# Mutating an antibody Fv against a Tissierella spore coat protein

The target is a spore coat protein from an unclassified Tissierella, or possibly one domain of it.

Target sequence: MSDRKTLAPHETIQLRELMSNSILGYKNINASLPMVENPELKSFLTNALNSKKASIEEMHNFVNNIDME

Starting antibody Fv: VH: QVHLVQSGSELKKPGASVKVSCKASGYIFEDYKIKWVRQAPGQGLEWMGWIFPVLETPAYAQGFTGRFVFSLDTSVDTAFLEISSLKTEDTGIYYCATEIESYDPSGSGSLFTKTVWGRGTLVTVSS VL: QSVLTQPPSASGTPGQSVNISCSGSSSNIGSNPVYWYQQLPGTAPKLLIYRNKRRASGVPDRFSGSKSDTSASLAISGLRSEDEADYYCATQDSRTKENLFGGGTKLTVL

The predicted pose of the binder on its target:
């Protein structure tokens, strides 16, 4: 039942771990952001937050559109 | 166990508003989208859209971009659907649903998808 | 007028097999995984098949899914009276990113 659109078992685990780590990173930055007073650090973390949001959305779309073994 | 518990039936008049709740339990609420589905009496299922709690970003299907609002209260793991300016054609059952992926903890490396639906909330709009 | 076309009804007798088709296009079924849902009368839908052919937890192996080109099929072997329900295919459209349901098929077991 395999073709080029399926994930191997280890790829499945790796993808879920990457998604979980990215979501955790997003939550940590988002929770910290209201306490940040330095404007340069706030800008940096806001940009990091936006980058993680985009990455989470891309991984979600990939998982929703790929078959698994 | 994963549950989505929806609020009870609503009887409304045209022009009113309604807010349907969907309380989640048994999983990490913020990590998975909540999808909303409408079913008019005697009709098929319609995707309304979804909201992703960790990102607080809603997405609405075509036809649901006006009077329909998805929102959250993450302190009580609850999603909401609000419908304003109700019309009689809004009558139907409104479902929330989520799709959860989990590992086999015995180490097989497999993922599987578990889909959970609320029981539905009947909204009746009549004059 | 669903983008995903299903026959409005299907029937069979206990012990027989039935197939429920779902026809779409290259931008939806042809490019994206297909899901199948069962809706028993008066209840919420339940996932039967995800990602074309994988059975959801607790779904007996007499339910199977397949996909070829721009069409998908749900096969139910060994029909039982409790299989009487509405069945929906679902997928995403790659161009619009819209989620789609088929129009549904009412299965009667006679």
């Amino acid at each position: 039942m395999s073709d080029r659109k399926t994930l191997a078992p280890h790829e499945t685990i790796q993808l879920r771990e990457l998604m979980s780590n990215s979501i955790l990173g997003y939550k940590n930055i988002n929770a910290s952001l209201p306490m940040v007073e330095n404007p340069e650090l706030k800008s940096f973390l806001t940009n990091a937050l936006n980058s993680k949001k985009a990455s989470i959305e891309e991984m979600h779309n990939f998982v929703n559109n790929i078959d698994m073994e | 166990q994963v549950h989505l518990v929806q609020s009870g039936s609503e009887l409304k008049k045209p022009g009113a508003s309604v807010k349907v709740s969907c309380k989640a339990s048994g999983y990490i609420f913020e990590d998975y989208k909540i999808k909303w589905v409408r079913q008019a009496p005697g009709q098929g299922l319609e995707w309304m859209g979804w909201i992703f709690p960790v990102l607080e970003t809603p997405a609405y299907a075509q036809g649901f971009t006006g009077r329909f609002v998805f929102s959250l209260d993450t302190s009580v793991d609850t999603a909401f659907l609000e419908i304003s300016s109700l019309k009689t054609e809004d009558t139907g059952i409104y479902y929330c649903a989520t799709e959860i992926e989990s590992y086999d903890p015995s180490g097989s490396g497999s993922l599987f998808t578990k889909t959970v639906w609320g029981r539905g909330t009947l909204v009746t709009v009549s004059s | 007028q669903s983008v995903l076309t299903q026959p409005p009804s299907a029937s069979g007798t206990p012990g027989q097999s039935v197939n429920i088709s779902c026809s779409g296009s290259s931008s939806n079924i042809g490019s994206n995984p297909v899901y199948w849902y069962q809706q028993l009368p008066g209840t919420a839908p339940k996932l039967l098949i995800y990602r074309n052919k994988r059975r959801a937890s607790g779904v007996p192996d007499r339910f199977s899914g397949s996909k070829s080109d721009t069409s998908a099929s749900l096969a139910i072997s060994g029909l039982r009276s409790e299989d009487e329900a509405d069945y929906y295919c679902a997928t995403q459209d790659s161009r619009t990113k819209e989620n789609l349901f088929g129009g549904g098929t009412k299965l009667t077991v006679l």

Binder residues are marked HC (heavy chain) or LC (light chain), and unprefixed residues belong to the target. Numbering runs sequentially along each chain, not by an antibody scheme.

The site is mostly helical. It includes T12, R16, I23, Y26 and K27, a stretch from K53 to N65, and the loop from I66 to E69. All structures and outcomes here come from computation, not from experiment.

## HC Y103->D

The first mutant replaces a CDR-H3 tyrosine with aspartate. The starting design cannot be placed reliably on the target, so the tyrosine's contacts are unknown.

The mutant ranks better and becomes the best design so far. HC D103 makes no consistent contact at this stage, so the contacts do not explain the gain.

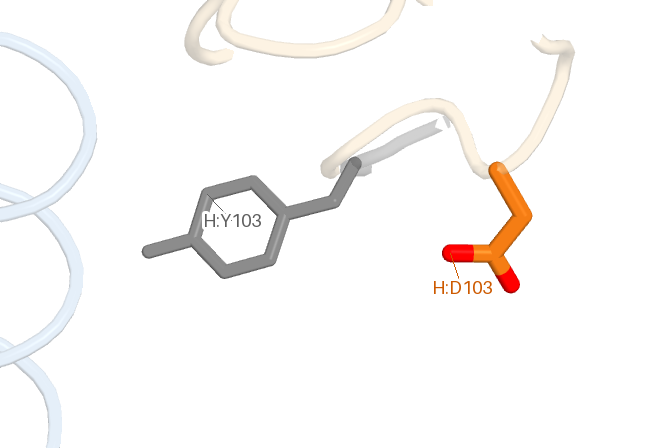
HC Y103->D, with the old binder overlaid on the new pose, the old side chain gray and the new one orange; target residues, blue in the close-ups, are too distant to appear here. Throughout, dashed lines are the polar contacts of just the one model drawn; the discussion ignores those that don't recur across predictions.

## LC P33->V

In CDR-L1, a proline resting against N65 becomes valine.

The modelled interface improves, and the mutation is kept. LC V33 lies against N65, I66 and D67. Hydrogen bonds form from LC Y35 to the N64 backbone and from LC Q92 to N61, and LC R54 gains a salt bridge with D67, while HC V54 leaves Y26. Removing proline's rigid ring may let CDR-L1 settle along the end of the target helix.

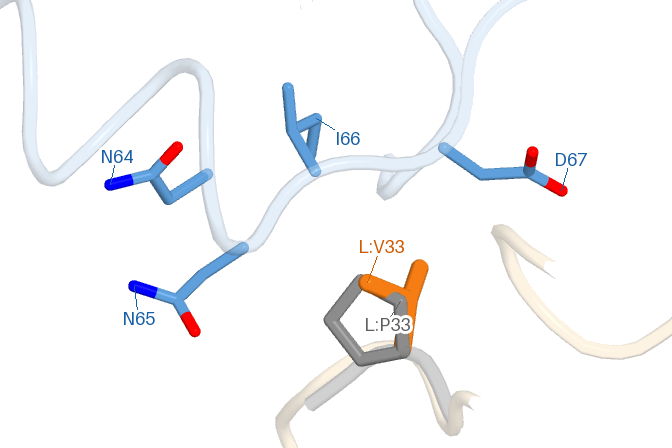
LC P33->V beside target residues N64, N65, I66 and D67.

## LC R51->Y

LC R51, in CDR-L2, hydrogen-bonds to the backbone of V63 and I66 and lies against D67 and M68. Here it becomes tyrosine.

This mutant is inferior by the score and is dropped. The tyrosine touches only M68, and both backbone bonds disappear. Arginine can donate hydrogen bonds to several carbonyls exposed at a helix end, which a single hydroxyl probably cannot match.

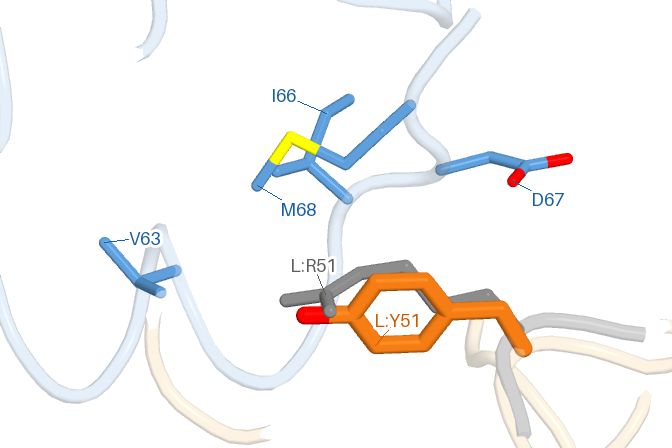
LC R51->Y with target residues V63, I66, D67 and M68.

## LC R51->Y and LC K97->R

The same replacement of the backbone-binding arginine is now paired with a mutation in CDR-L3, where LC K97 only grazes N61.

The pair ranks worse than the best design so far and is set aside. LC Y51 bonds to the backbone of V63 but not I66, and LC R97 rests on N61. LC V33 loses I66 and D67, and LC Q92 loses its bond to N61. The new arginine apparently cannot make up for the one removed.

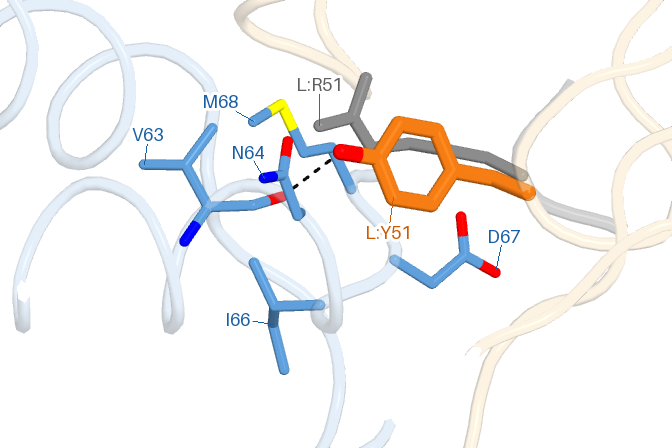
LC R51->Y among target residues V63, N64, I66, D67 and M68.

## HC D31->Q and LC R51->W

HC D31, in CDR-H1, touches I23 and forms a salt bridge with K27. It becomes glutamine, while tryptophan replaces LC R51 at the target's V63 and I66 backbone.

The mutant ranks far worse and is discarded. No reliable pose remains to inspect. Removing a charge pair and a backbone anchor together is a plausible cause, though their shares cannot be separated.

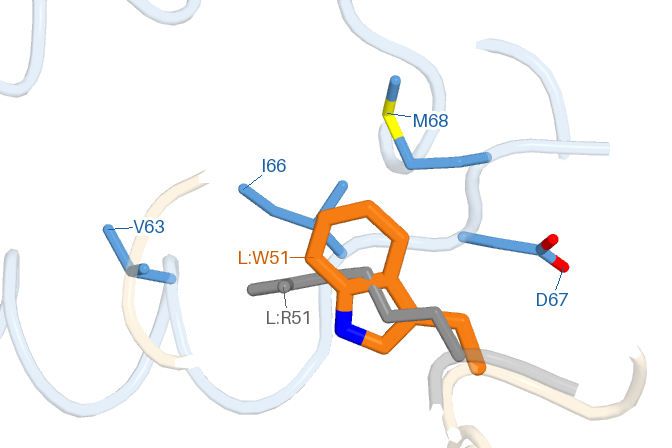
LC R51->W with target residues V63, I66, D67 and M68.

## HC I28->T

A CDR-H1 isoleucine that just brushes K27 becomes the smaller, polar threonine.

The ranking hardly moves, so isoleucine stays. Threonine brushes K27 in the same way, and HC V54 regains Y26. This position seems too peripheral to matter much.

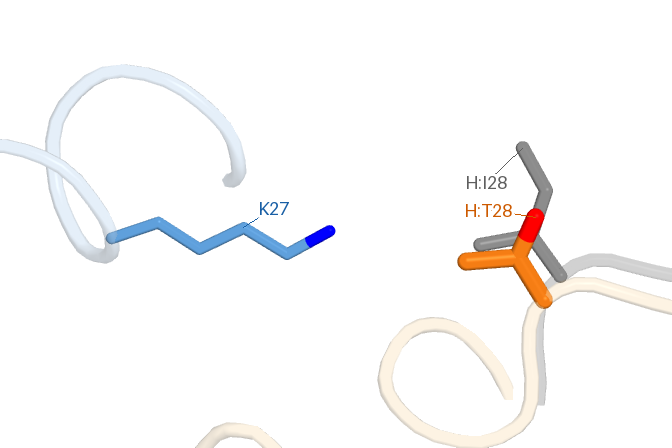
HC I28->T near target residue K27.

## HC E99->Q

HC E99, in CDR-H3, has only marginal contact with N64. Glutamine preserves its shape while removing the charge.

The mutant is about level by the score and is not adopted. Contact with N64 remains marginal, and HC V54 again reaches Y26. Removing this charge seems to do little by itself.

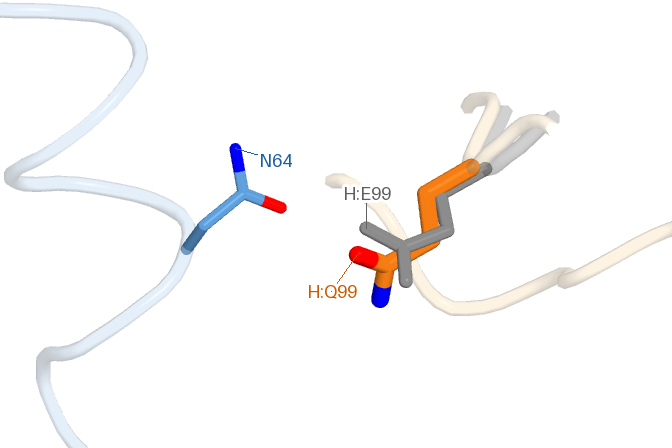
HC E99->Q near target residue N64.

## HC E99->Q and HC T115->I

The glutamine mutation beside N64 returns, together with isoleucine in place of HC T115, a CDR-H3 residue with no persistent target contact.

This combination is superior by the score, and both mutations are carried forward. HC Q99 still only grazes N64, HC I115 has no stable target partner, and LC R51 loses its bond to V63, so the contacts offer no explanation. Because HC E99->Q alone is neutral, the isoleucine appears to matter, alone or with the glutamine, perhaps by shaping the base of the loop.

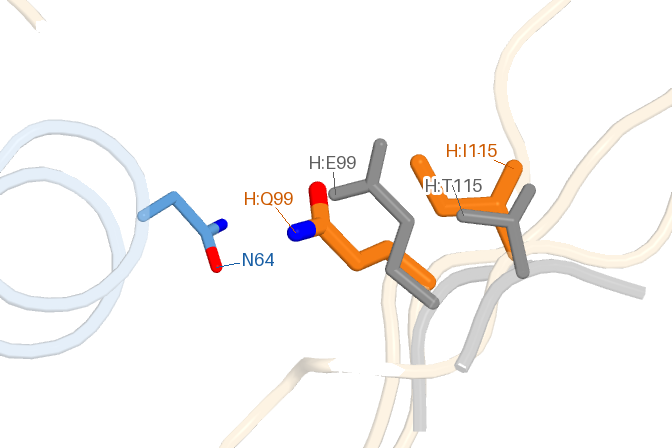
HC E99->Q and HC T115->I with target residue N64.

## LC Q92->Y and LC N99->D

Both mutations lie in CDR-L3. LC Q92 hydrogen-bonds to N61 and N65, whereas LC N99 makes no lasting target contact.

The modelled interface deteriorates, and neither is kept. LC Y92 touches both asparagines but bonds only to N61, and LC D99 remains unengaged. Glutamine's amide, both donor and acceptor, may suit these asparagines better, although the added charge could also be responsible.

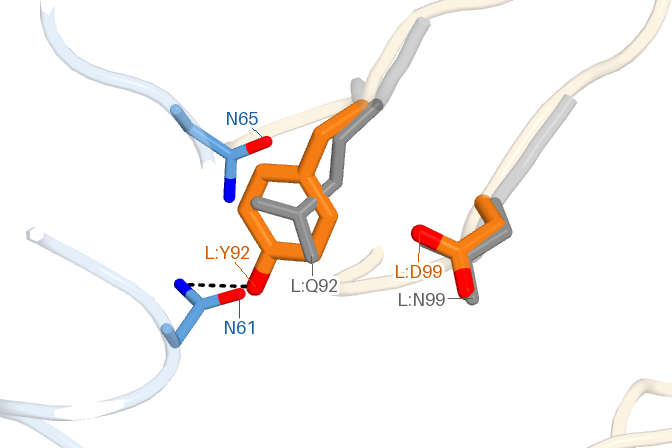
LC Q92->Y and LC N99->D with target residues N61 and N65.

## HC F52->W and LC Y35->D

HC F52, in CDR-H2, sits against I56 and H60, and LC Y35, in CDR-L1, hydrogen-bonds to the N64 backbone. They become tryptophan and aspartate, respectively.

The result is far inferior by the score and is rejected. Tryptophan retains both partners and adds E57, but aspartate loses N64. Elsewhere, hydrogen bonds to K53 appear and the salt bridge from HC E101 to R16 breaks. Aspartate is probably too short to stand in for tyrosine, and the larger tryptophan ring may also disturb the fit.

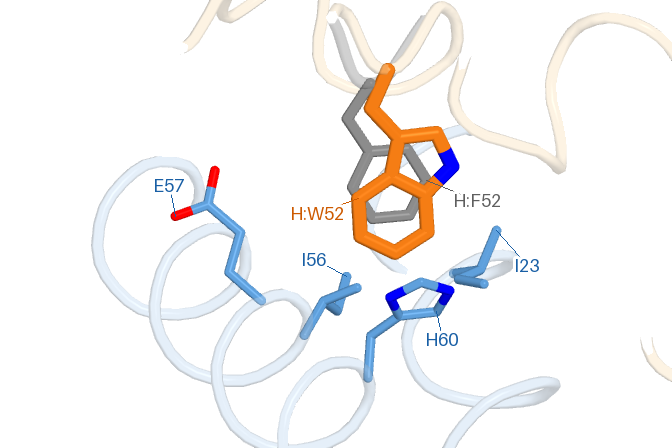
HC F52->W with target residues I23, I56, E57 and H60.

## HC L111->Y and LC N52->R

Tyrosine replaces a CDR-H3 leucine nestled among T12, R16, V63 and M68. In CDR-L2, arginine replaces an asparagine that skims D67.

The mutant ranks worse, leaving the best design so far unchanged. LC R52 gains a salt bridge with D67, but HC Y111 retains only T12 and M68. HC F112 loses M19 and H60, and HC E101 no longer pairs with R16. The bulkier tyrosine may unsettle CDR-H3, though neither mutation is tested alone.

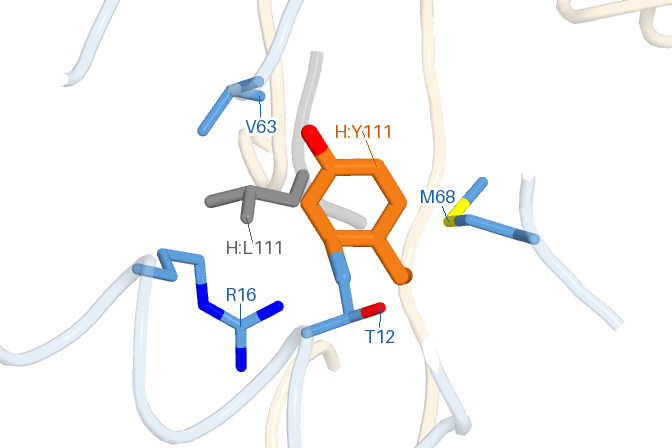
HC L111->Y with target residues T12, R16, V63 and M68, the old binder overlaid on the new pose.

## HC E101->Y

The CDR-H3 glutamate that forms a salt bridge with R16 becomes tyrosine.

By the score, little changes, and glutamate is retained. HC Y101 lies against R16 and V63 and hydrogen-bonds to N64, while HC D103 takes over the salt bridge. However, HC F112 loses M19, H60 and V63. The gains and losses may roughly cancel.

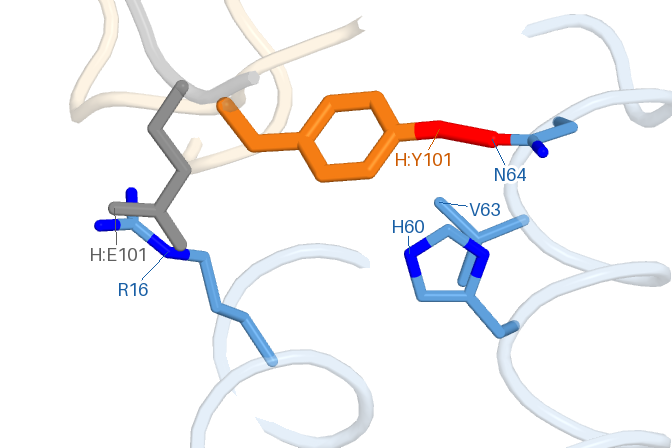
HC E101->Y among target residues R16, H60, V63 and N64.

## HC F52->T and HC F112->W

Two phenylalanines change. HC F52, against I56 and H60, becomes threonine. HC F112, which contacts M19, H60, V63 and N64 from CDR-H3, becomes tryptophan.

The modelled interface deteriorates sharply, and the pair is discarded. HC T52 trades its packing for a hydrogen bond to E57, and HC W112 has no stable target contact. Nearby, HC D103 replaces HC E101 as the partner of R16. Taking both rings away from H60 may cost more than the new polar contacts return.

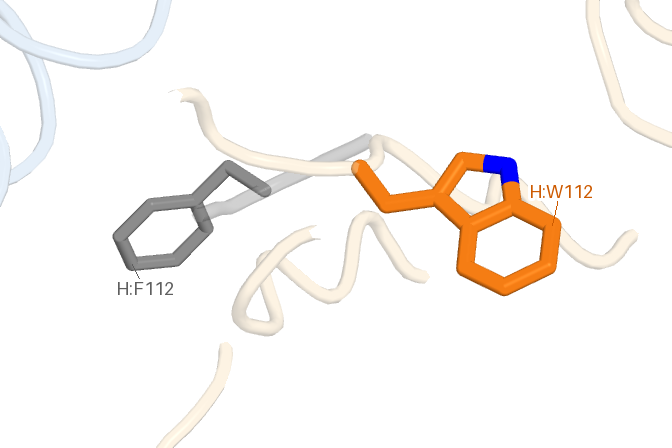
HC F112->W, with the old binder overlaid on the new pose and no target residue near enough to draw.

## HC I28->M and HC S110->G

Methionine replaces HC I28 at the fringe of K27, and glycine replaces HC S110, a CDR-H3 residue in faint contact with R16.

The mutant ranks about the same and is not carried forward. HC M28 only brushes K27, and HC G110 skims T12, R16 and M68. Neither side chain seems to bear much of the interface.

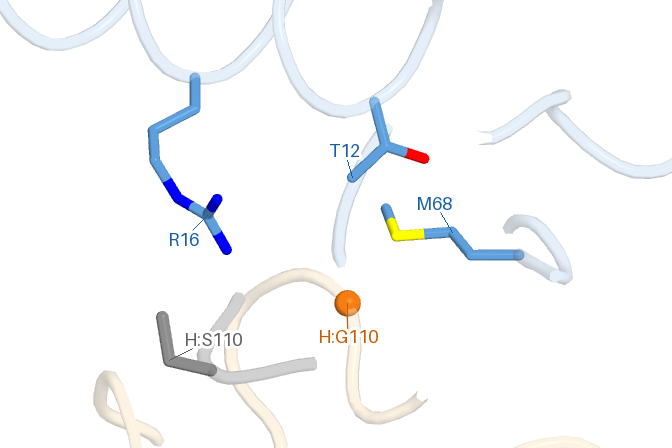
HC S110->G with target residues T12, R16 and M68, the old binder overlaid on the new pose.

## HC F52->L

The phenylalanine against I56 and H60 now changes alone, to leucine.

Leucine is inferior by the score, so phenylalanine stays. HC L52 keeps H60 but loses I56, and new contacts elsewhere with I23, K53 and L15 do not compensate. Hydrophobicity alone seems insufficient: a phenyl ring probably has the size and shape to span both residues.

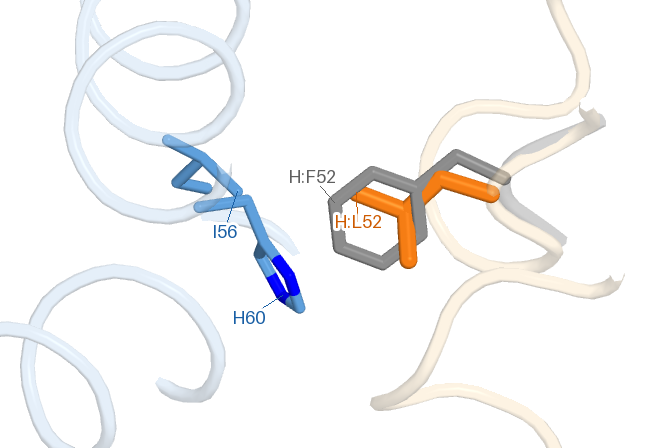
HC F52->L with target residues I56 and H60.

## HC F112->I and LC K97->R

Isoleucine replaces HC F112, which touches M19, H60, V63 and N64. Arginine replaces LC K97, which just reaches N61.

The modelled interface improves, and both mutations are kept. LC R97 forms a salt bridge with E58 and rests on N61, while HC I112 has no persistent contact. HC K33 and HC F52 gain packing against E57, and the HC L55 backbone bonds to K53. Meanwhile, HC E101 loses its salt bridge, and HC L111 loses R16 and V63. The binder may be settling toward the K53 to E58 stretch, but neither mutation can take the credit alone.

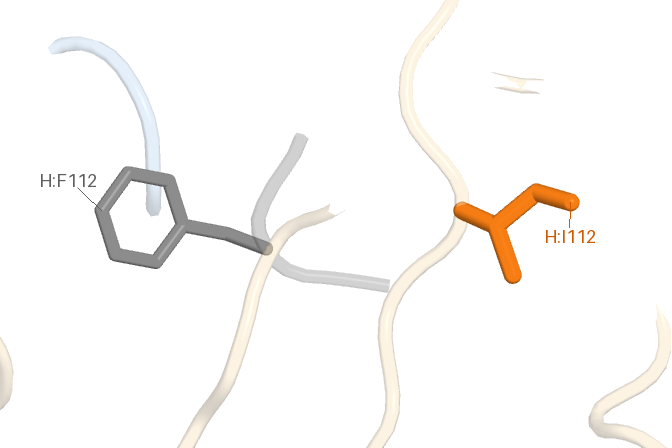
HC F112->I, with the old binder overlaid on the new pose and no target residue within drawing range.

## The resulting design

The best design overall carries HC Y103->D, HC E99->Q, HC F112->I, HC T115->I, LC P33->V and LC K97->R. It ranks far better than the start and has a confidently predicted interface.

Its sequence: VH: QVHLVQSGSELKKPGASVKVSCKASGYIFEDYKIKWVRQAPGQGLEWMGWIFPVLETPAYAQGFTGRFVFSLDTSVDTAFLEISSLKTEDTGIYYCATQIESDDPSGSGSLITKIVWGRGTLVTVSS VL: QSVLTQPPSASGTPGQSVNISCSGSSSNIGSNVVYWYQQLPGTAPKLLIYRNKRRASGVPDRFSGSKSDTSASLAISGLRSEDEADYYCATQDSRTRENLFGGGTKLTVL

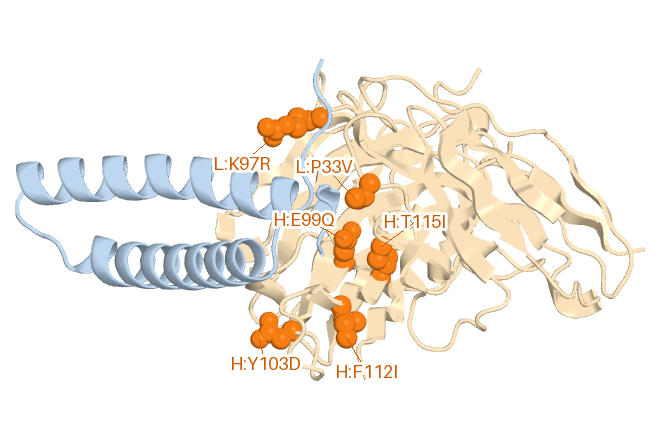
The whole final complex, with the target pale blue, the binder pale orange and side chains that differ from the start shown as orange spheres.

## What this target wants from a binder

The predictions favor hydrogen bonding around the end of the target helix. LC R51 reaches the V63 and I66 backbone, LC Y35 reaches the N64 backbone, and the amide of LC Q92 links N61 and N65. Beside them, valine is preferred to proline at LC 33.

Along the helices, they favor hydrophobic side chains that fit closely: HC F52 across I56 and H60, HC V54 and HC L55 against Y26, and HC L111 against T12 and M68. Complementary charges accompany this packing in the final model, pairing HC D31 with K27, HC K33 with E57, HC D103 with R16 and LC R97 with E58. HC Q99 adds a hydrogen bond to N64. Most of these contacts are not tested individually.

The predictions argue against aromatic replacements for LC R51 and against changing HC F52. Mutants that replace HC D31, HC L111, LC Y35 or LC Q92 also rank worse, though each carries a second mutation. HC 28, HC 101 and HC 110 tolerate the substitutions tried. Finally, isoleucines at HC 112 and HC 115 belong to favored pairs without making steady target contact, so direct contacts are only a partial guide to predicted binding.